User: What chemical problem does this site on the Kribbella albertanoniae dipeptidase pose for an 88-residue minibinder?

The target sequence: MPEIVSISDPVITQLPVVECWEPLIDLRTLAVLRLDERRADAEGAYAYLRRSVADRLIVAQTLLPRGLRLLIVEGYRPQDCRRICFDEYCDAVAPHVAGAAIDLTLATISGQELPLGSFGVDPVDVSEEVSRNRNILSAALGAVNLVSGPTEWWHWSFGDRHWAFTSNAAAAFYGPIPTLADGLKLH

The starting binder: MPEAFLESIDEDIERAPDAEEDPERWKWEAKTALAKMILFIEDFLESEESQELKEEIREHADNDDVKEQSDFLKYAREKIEELFEEEQ

Predicted structure:
Amino acid sequence: MPEIVSISDPVITQLPVVECWEPLIDLRTLAVLRLDERRADAEGAYAYLRRSVADRLIVAQTLLPRGLRLLIVEGYRPQDCRRICFDEYCDAVAPHVAGAAIDLTLATISGQELPLGSFGVDPVDVSEEVSRNRNILSAALGAVNLVSGPTEWWHWSFGDRHWAFTSNAAAAFYGPIPTLADGLKLH
Amino acid sequence: MPEAFLESIDEDIERAPDAEEDPERWKWEAKTALAKMILFIEDFLESEESQELKEEIREHADNDDVKEQSDFLKYAREKIEELFEEEQ
């Protein structure tokens, strides 16, 4: 395989979107999903996801071995355009901008994080324990039709452009949300 | 905290759309409510009866029959209330 397709690649970022207008919801209000604050932003955007994505995570959590839970690290993240935006930069889509992608890992019910490796690092030579834990995560999320990239054990999505590319779908149904406030108003 | 969890379940049941108008959304709302019940049992209940209910819920999770699933949601939610009161 000569290359792996990045979620920032034009083949993905230029896929059509037929936006369904499902709102972002605050995972902290659900009482059923566990969040880690290591990537929390001041507005709390990290804790938001499209409702159907959150629902799929809740279902996936019931598919984990007894005593394990998902530990969510980052959901929605608006694109920060602090530079003067040129046309080529305005086409770039941040990985979590649709509120449909999540960075996550596993923890025990008591809150102990399992070893799956460092976020942002996906070495091929990992221990049997790390490999087993990654397989536990992927089996549960795959069963609810989320997809991940081949080099990103932590990053999973549903219904966004990355999902559409990976699933060979004609279009995504979750597109970019400019701000958290915009995501809360979708209907 | 258990109360907030139960409220979250009740919101899913109350929010569920008309199954005829949006069958996929209804299916996922019902499935999510049942999943929350399983997680509630795992987090807050310990009795053999509660574990039996958990397994009963798993058997119903993919049932597409609207009336059966609606009746089961009510049954399972009531059963959780009874078990929670008993196991306090």

Model: The site mixes exposed hydrocarbon with charge. A target helix presents Ile58, Val59 and Thr62, with Asp55 and several arginines nearby, so a binder has to cover a greasy patch while accommodating charged neighbours. All structures and binding changes here are computed, not measured.

User: What happens with binder Thr32 to Asn and Glu42 to Asp?

Model: The pair is expected to reduce affinity sharply. Asn32 hydrogen-bonds to target Asp55 but loses threonine's contact with Ile58, as does binder Ala35. The shorter Asp42 gives up the salt bridge to target Arg69. Either change could be responsible.

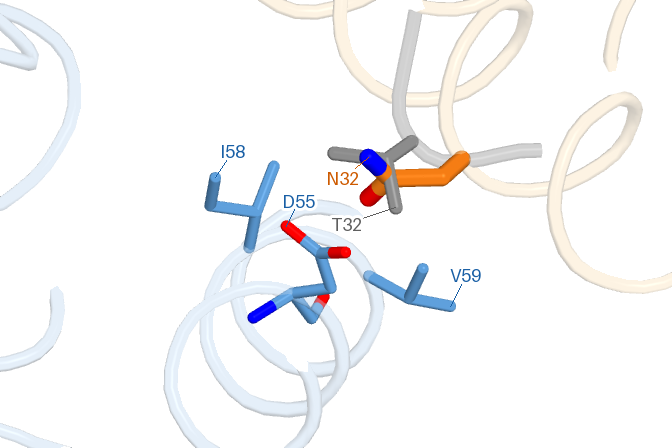
Thr32 to Asn near target Asp55, Ile58 and Val59, with the old side chain gray, the new one orange and target residues blue. Dashes in these pictures mark polar contacts in a single prediction; the text counts only contacts that most of the models share.

User: And Ser8 to Phe with Trp28 to Tyr?

Model: This mutant comes out far behind in the prediction. Phe8 trades a hydrogen bond to the target's Leu30 backbone for contact with Leu30 and Arg51. Tyr28 keeps target Arg56 but no longer reaches Val59. The binder shifts, gaining contacts along its first helix while Lys31 and Ala35 lose theirs with target Val59 and Ile58.

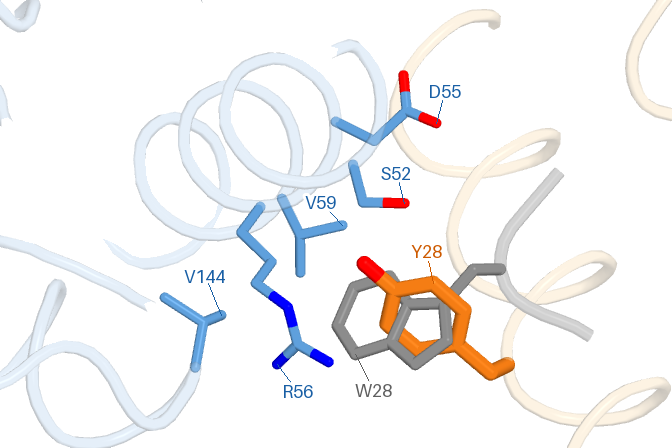
Trp28 to Tyr beside target Asp55, Arg56 and Val59.

User: What about reversing a charge, Glu48 to Lys?

Model: Predicted affinity is essentially unchanged. Neither side chain, on the binder's third helix, makes steady contact with the target. The starting design remains the baseline.

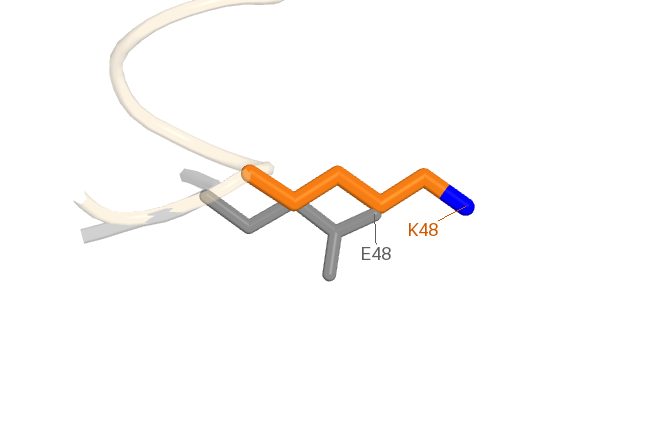
Glu48 to Lys, with no target residue close enough to draw.

User: How does Lys54 to Arg fare?

Model: It is expected to enhance affinity and becomes the baseline. Both side chains put positive charge near target Arg66, but arginine also rests against it. Flat guanidinium groups can stack despite their like charges, which may help here. Binder Asp43 also gains a salt bridge to target Arg34.

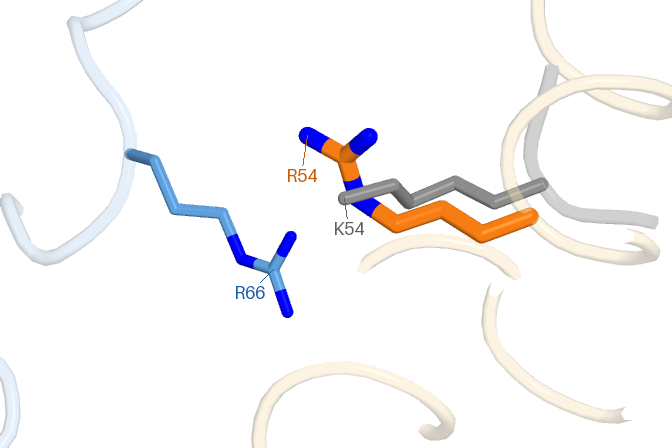
Lys54 to Arg next to target Arg66.

User: With Arg54 in place, what does Glu42 to Lys do?

Model: The prediction puts it far behind. In this baseline, binder Glu42 forms salt bridges with both target Arg66 and Arg69. Lysine removes them and sets a positive charge beside Arg69, probably adding repulsion. Binder Asp43 loses its link to target Arg34 too.

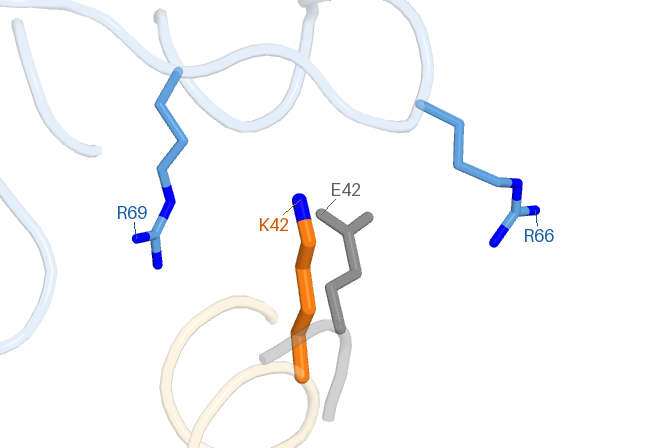
Glu42 to Lys near target Arg66 and Arg69.

User: And an uncharged side chain, Glu42 to Ile?

Model: Again, a large drop in affinity is expected. Isoleucine only grazes target Ile109 and cannot pair with the arginines, and binder Arg54 stops resting on target Arg66. Losing the acid therefore seems costly even without added positive charge.

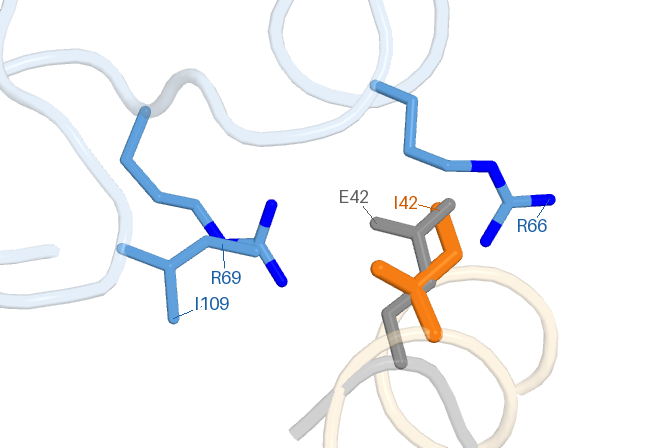
Ile replacing Glu42 among target Arg66, Arg69 and Ile109.

User: What about Phe5 to Met with Lys31 to Ala?

Model: Together they come out behind in the prediction. Met5 covers target Ala31 and Val32, as phenylalanine does. Binder Ala31 hardly reaches target Val59, which lysine's long hydrocarbon stem lies against. That lost cover may matter, though the substitutions aren't separated.

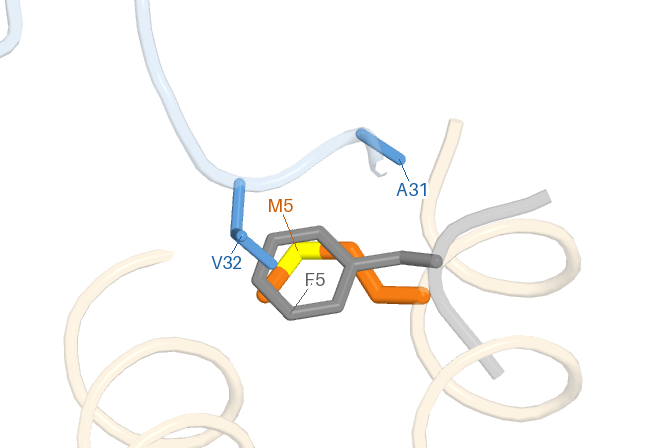
Phe5 to Met at target Ala31 and Val32.

User: What does Glu42 to Asp do by itself?

Model: It comes out about level in the prediction, and the baseline keeps glutamate. Aspartate loses target Arg69 but retains its contact and salt bridge with Arg66, so negative charge appears to matter more than length. This casts suspicion on Asn32 in the first mutant, although that one lacks Arg54.

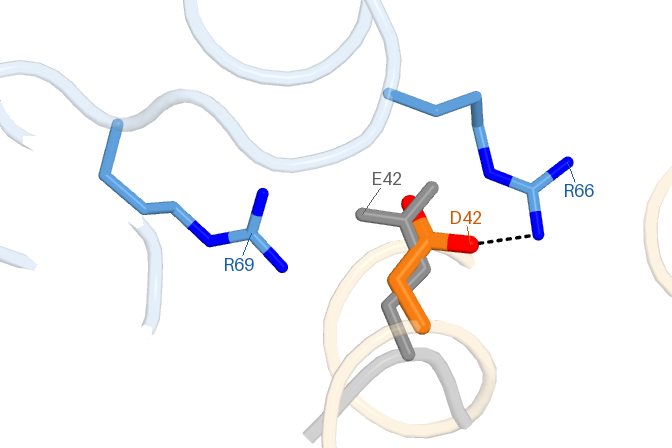
Glu42 to Asp beside target Arg66 and Arg69.

User: And Lys31 to Ile with Arg54 back to Lys?

Model: That combination is expected to reduce affinity. Ile31 still touches target Val59, but Lys54 no longer lies against target Arg66, and binder Asp43 loses target Arg34. Undoing the earlier gain could explain the result, leaving isoleucine's own effect unclear.

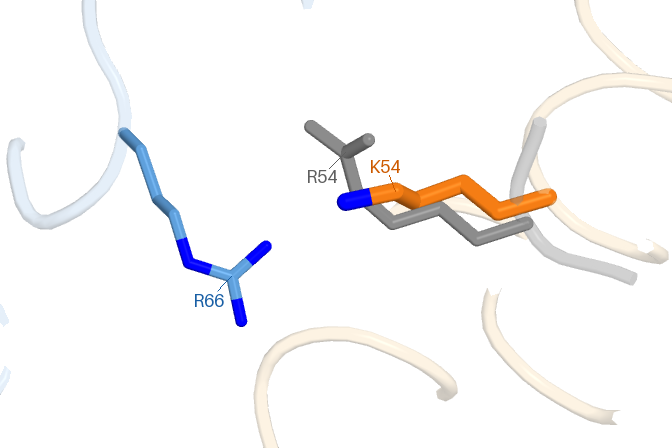
Arg54 to Lys near target Arg66.

User: How about Ser8 to Val and Ile38 to Lys?

Model: This mutant trails far behind in the prediction. Val8 touches target Leu30 but cannot make serine's hydrogen bond. Lys38 replaces nonpolar contact with target Thr62 by a hydrogen bond to its backbone. Binder Lys31, Thr32 and Ala35 lose their hold on target Val59 or Ile58, which a new salt bridge from binder Lys36 to target Asp55 apparently cannot offset.

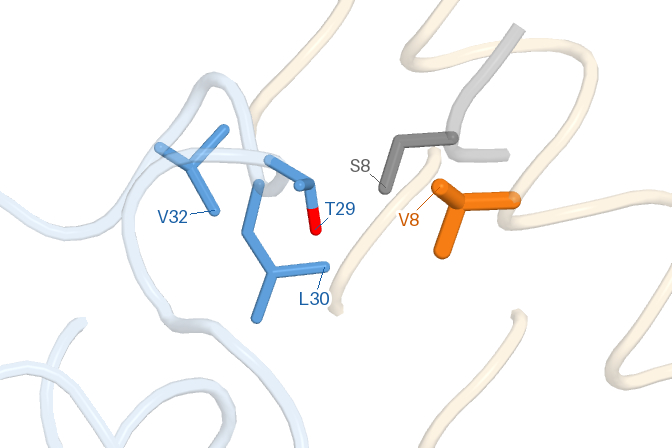
Ser8 to Val by target Thr29, Leu30 and Val32.

User: What about Gln51 to Arg with Arg58 to Tyr, on the binder's third helix?

Model: Expected affinity falls steeply. Gln51 hydrogen-bonds to target Arg66, whereas its replacement finds no steady partner, perhaps because of repulsion. Tyr58 preserves the hydrogen bond to the target's Thr62 backbone and adds packing there. Position 51 is the likelier cause, but it isn't tested alone.

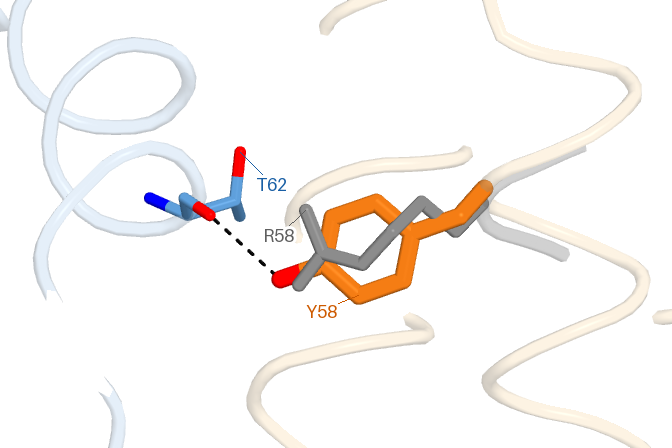
Arg58 to Tyr at target Thr62.

User: And Ala4 to Met with Arg25 to Tyr?

Model: The prediction places this pair behind the baseline. Met4 settles against target Thr29 and Ala31, where alanine makes little contact, and binder position 25 has no steady partner either way. The contacts don't explain the decline.

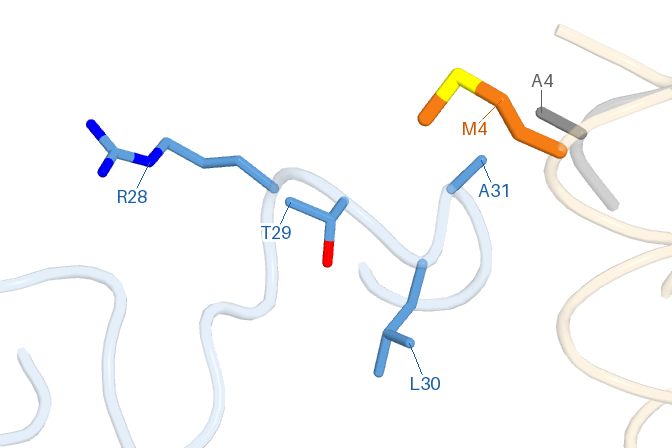
Ala4 to Met beside target Thr29, Leu30 and Ala31.

User: What happens with Trp28 to Phe and Thr32 to Val?

Model: Little change in affinity is expected, so neither is kept. Phe28 lies on target Asp55 and Arg56, giving up tryptophan's contact with Val59. Binder Val32, shaped much like threonine, keeps target Asp55 but loses Ile58. Those particular contacts seem dispensable.

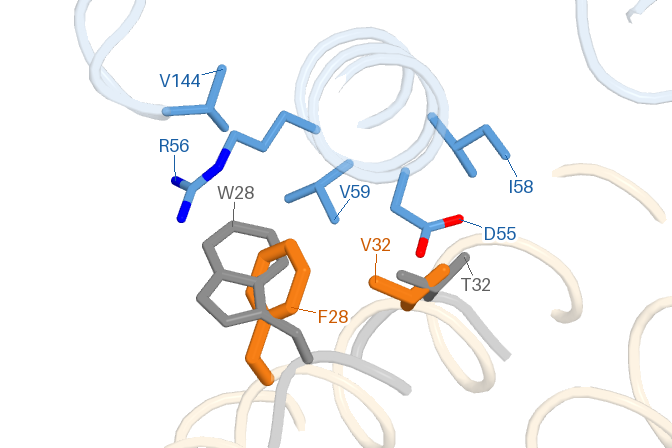
Trp28 to Phe and Thr32 to Val near target Asp55, Arg56, Ile58 and Val59.

User: And Thr32 to Val with Leu39 to Phe?

Model: This mutant comes out ahead in the prediction, and both substitutions enter the baseline. Binder Val32 again touches target Asp55. Phe39 keeps leucine's contacts with target Gln61, Thr62 and Arg69, and also reaches the target's Val32. The broader ring plausibly fills this space better, though it isn't tested alone. Binder Glu55 gains a salt bridge to target Arg66, while Asp43 loses target Arg34 and Ile38 loses target Thr62.

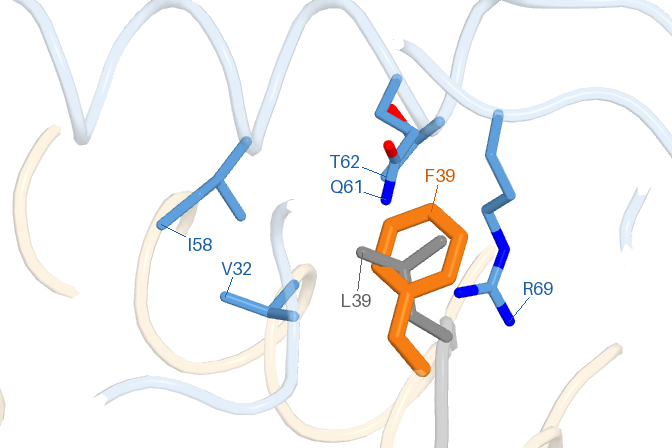
Leu39 to Phe among target Val32, Ile58, Gln61, Thr62 and Arg69.

User: From there, what does Arg58 to Thr do?

Model: Predicted affinity holds about steady, and Arg58 stays. Threonine loses the hydrogen bond to the target's Thr62 backbone, while binder Glu42 exchanges contact with target Ile109 for a salt bridge to Arg66. The hydrogen bond seems either minor or compensated.

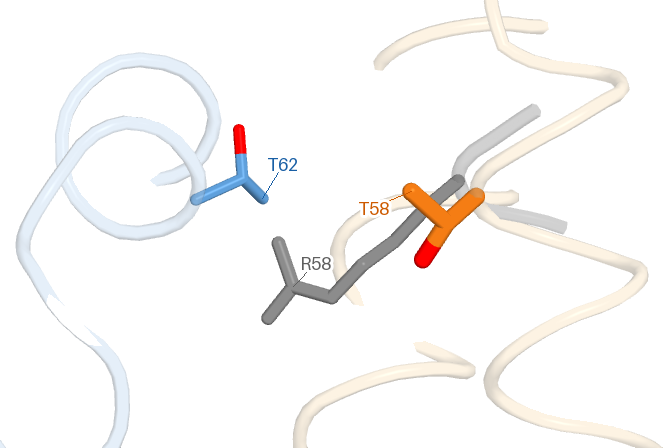
Arg58 to Thr near target Thr62.

User: And Glu55 to Trp?

Model: The prediction shows no real difference, and glutamate is retained. Tryptophan loses the salt bridge to target Arg66 and finds no steady contact, suggesting that this bridge contributes little.

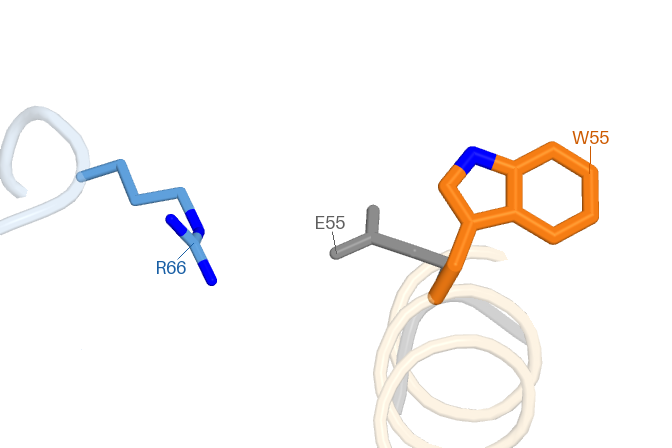
Glu55 to Trp near target Arg66.

User: Which design is best overall?

Model: The one carrying Lys54 to Arg, Thr32 to Val and Leu39 to Phe. It is expected to bind more tightly than the start, and its interface is predicted with confidence.

Its sequence: MPEAFLESIDEDIERAPDAEEDPERWKWEAKVALAKMIFFIEDFLESEESQELREEIREHADNDDVKEQSDFLKYAREKIEELFEEEQ

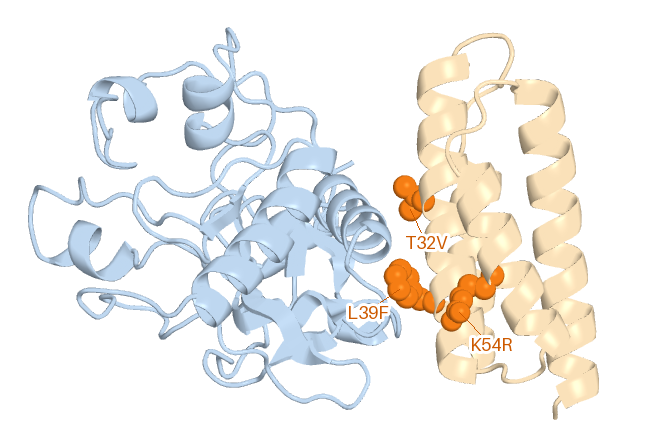
The final complex, with the target pale blue, the binder pale orange and side chains that differ from the start as orange spheres.

User: So what does this target want from a binder?

Model: The predictions favor a second helix that covers target Ile58, Val59 and Thr62, using an aromatic ring at binder position 28, a long side chain at 31, compact ones at 32 and 35, and Phe at 39, the last tested only alongside Val32. On the first helix, binder Phe5 covers target Ala31 and Val32.

Facing target Arg66 and Arg69, the clearest predicted preferences are an acid at binder position 42 and arginine over lysine at 54. Positions 48, 55 and 58 tolerate the single changes tried.

The predictions argue against Lys or Ile at 42. With less certainty, since the evidence comes from paired substitutions, they also disfavor replacing Ser8 with a hydrophobic residue, or introducing Asn32, Lys38 or Arg51 into the binder. New polar contacts don't appear to make up for uncovering the target's hydrophobic patch.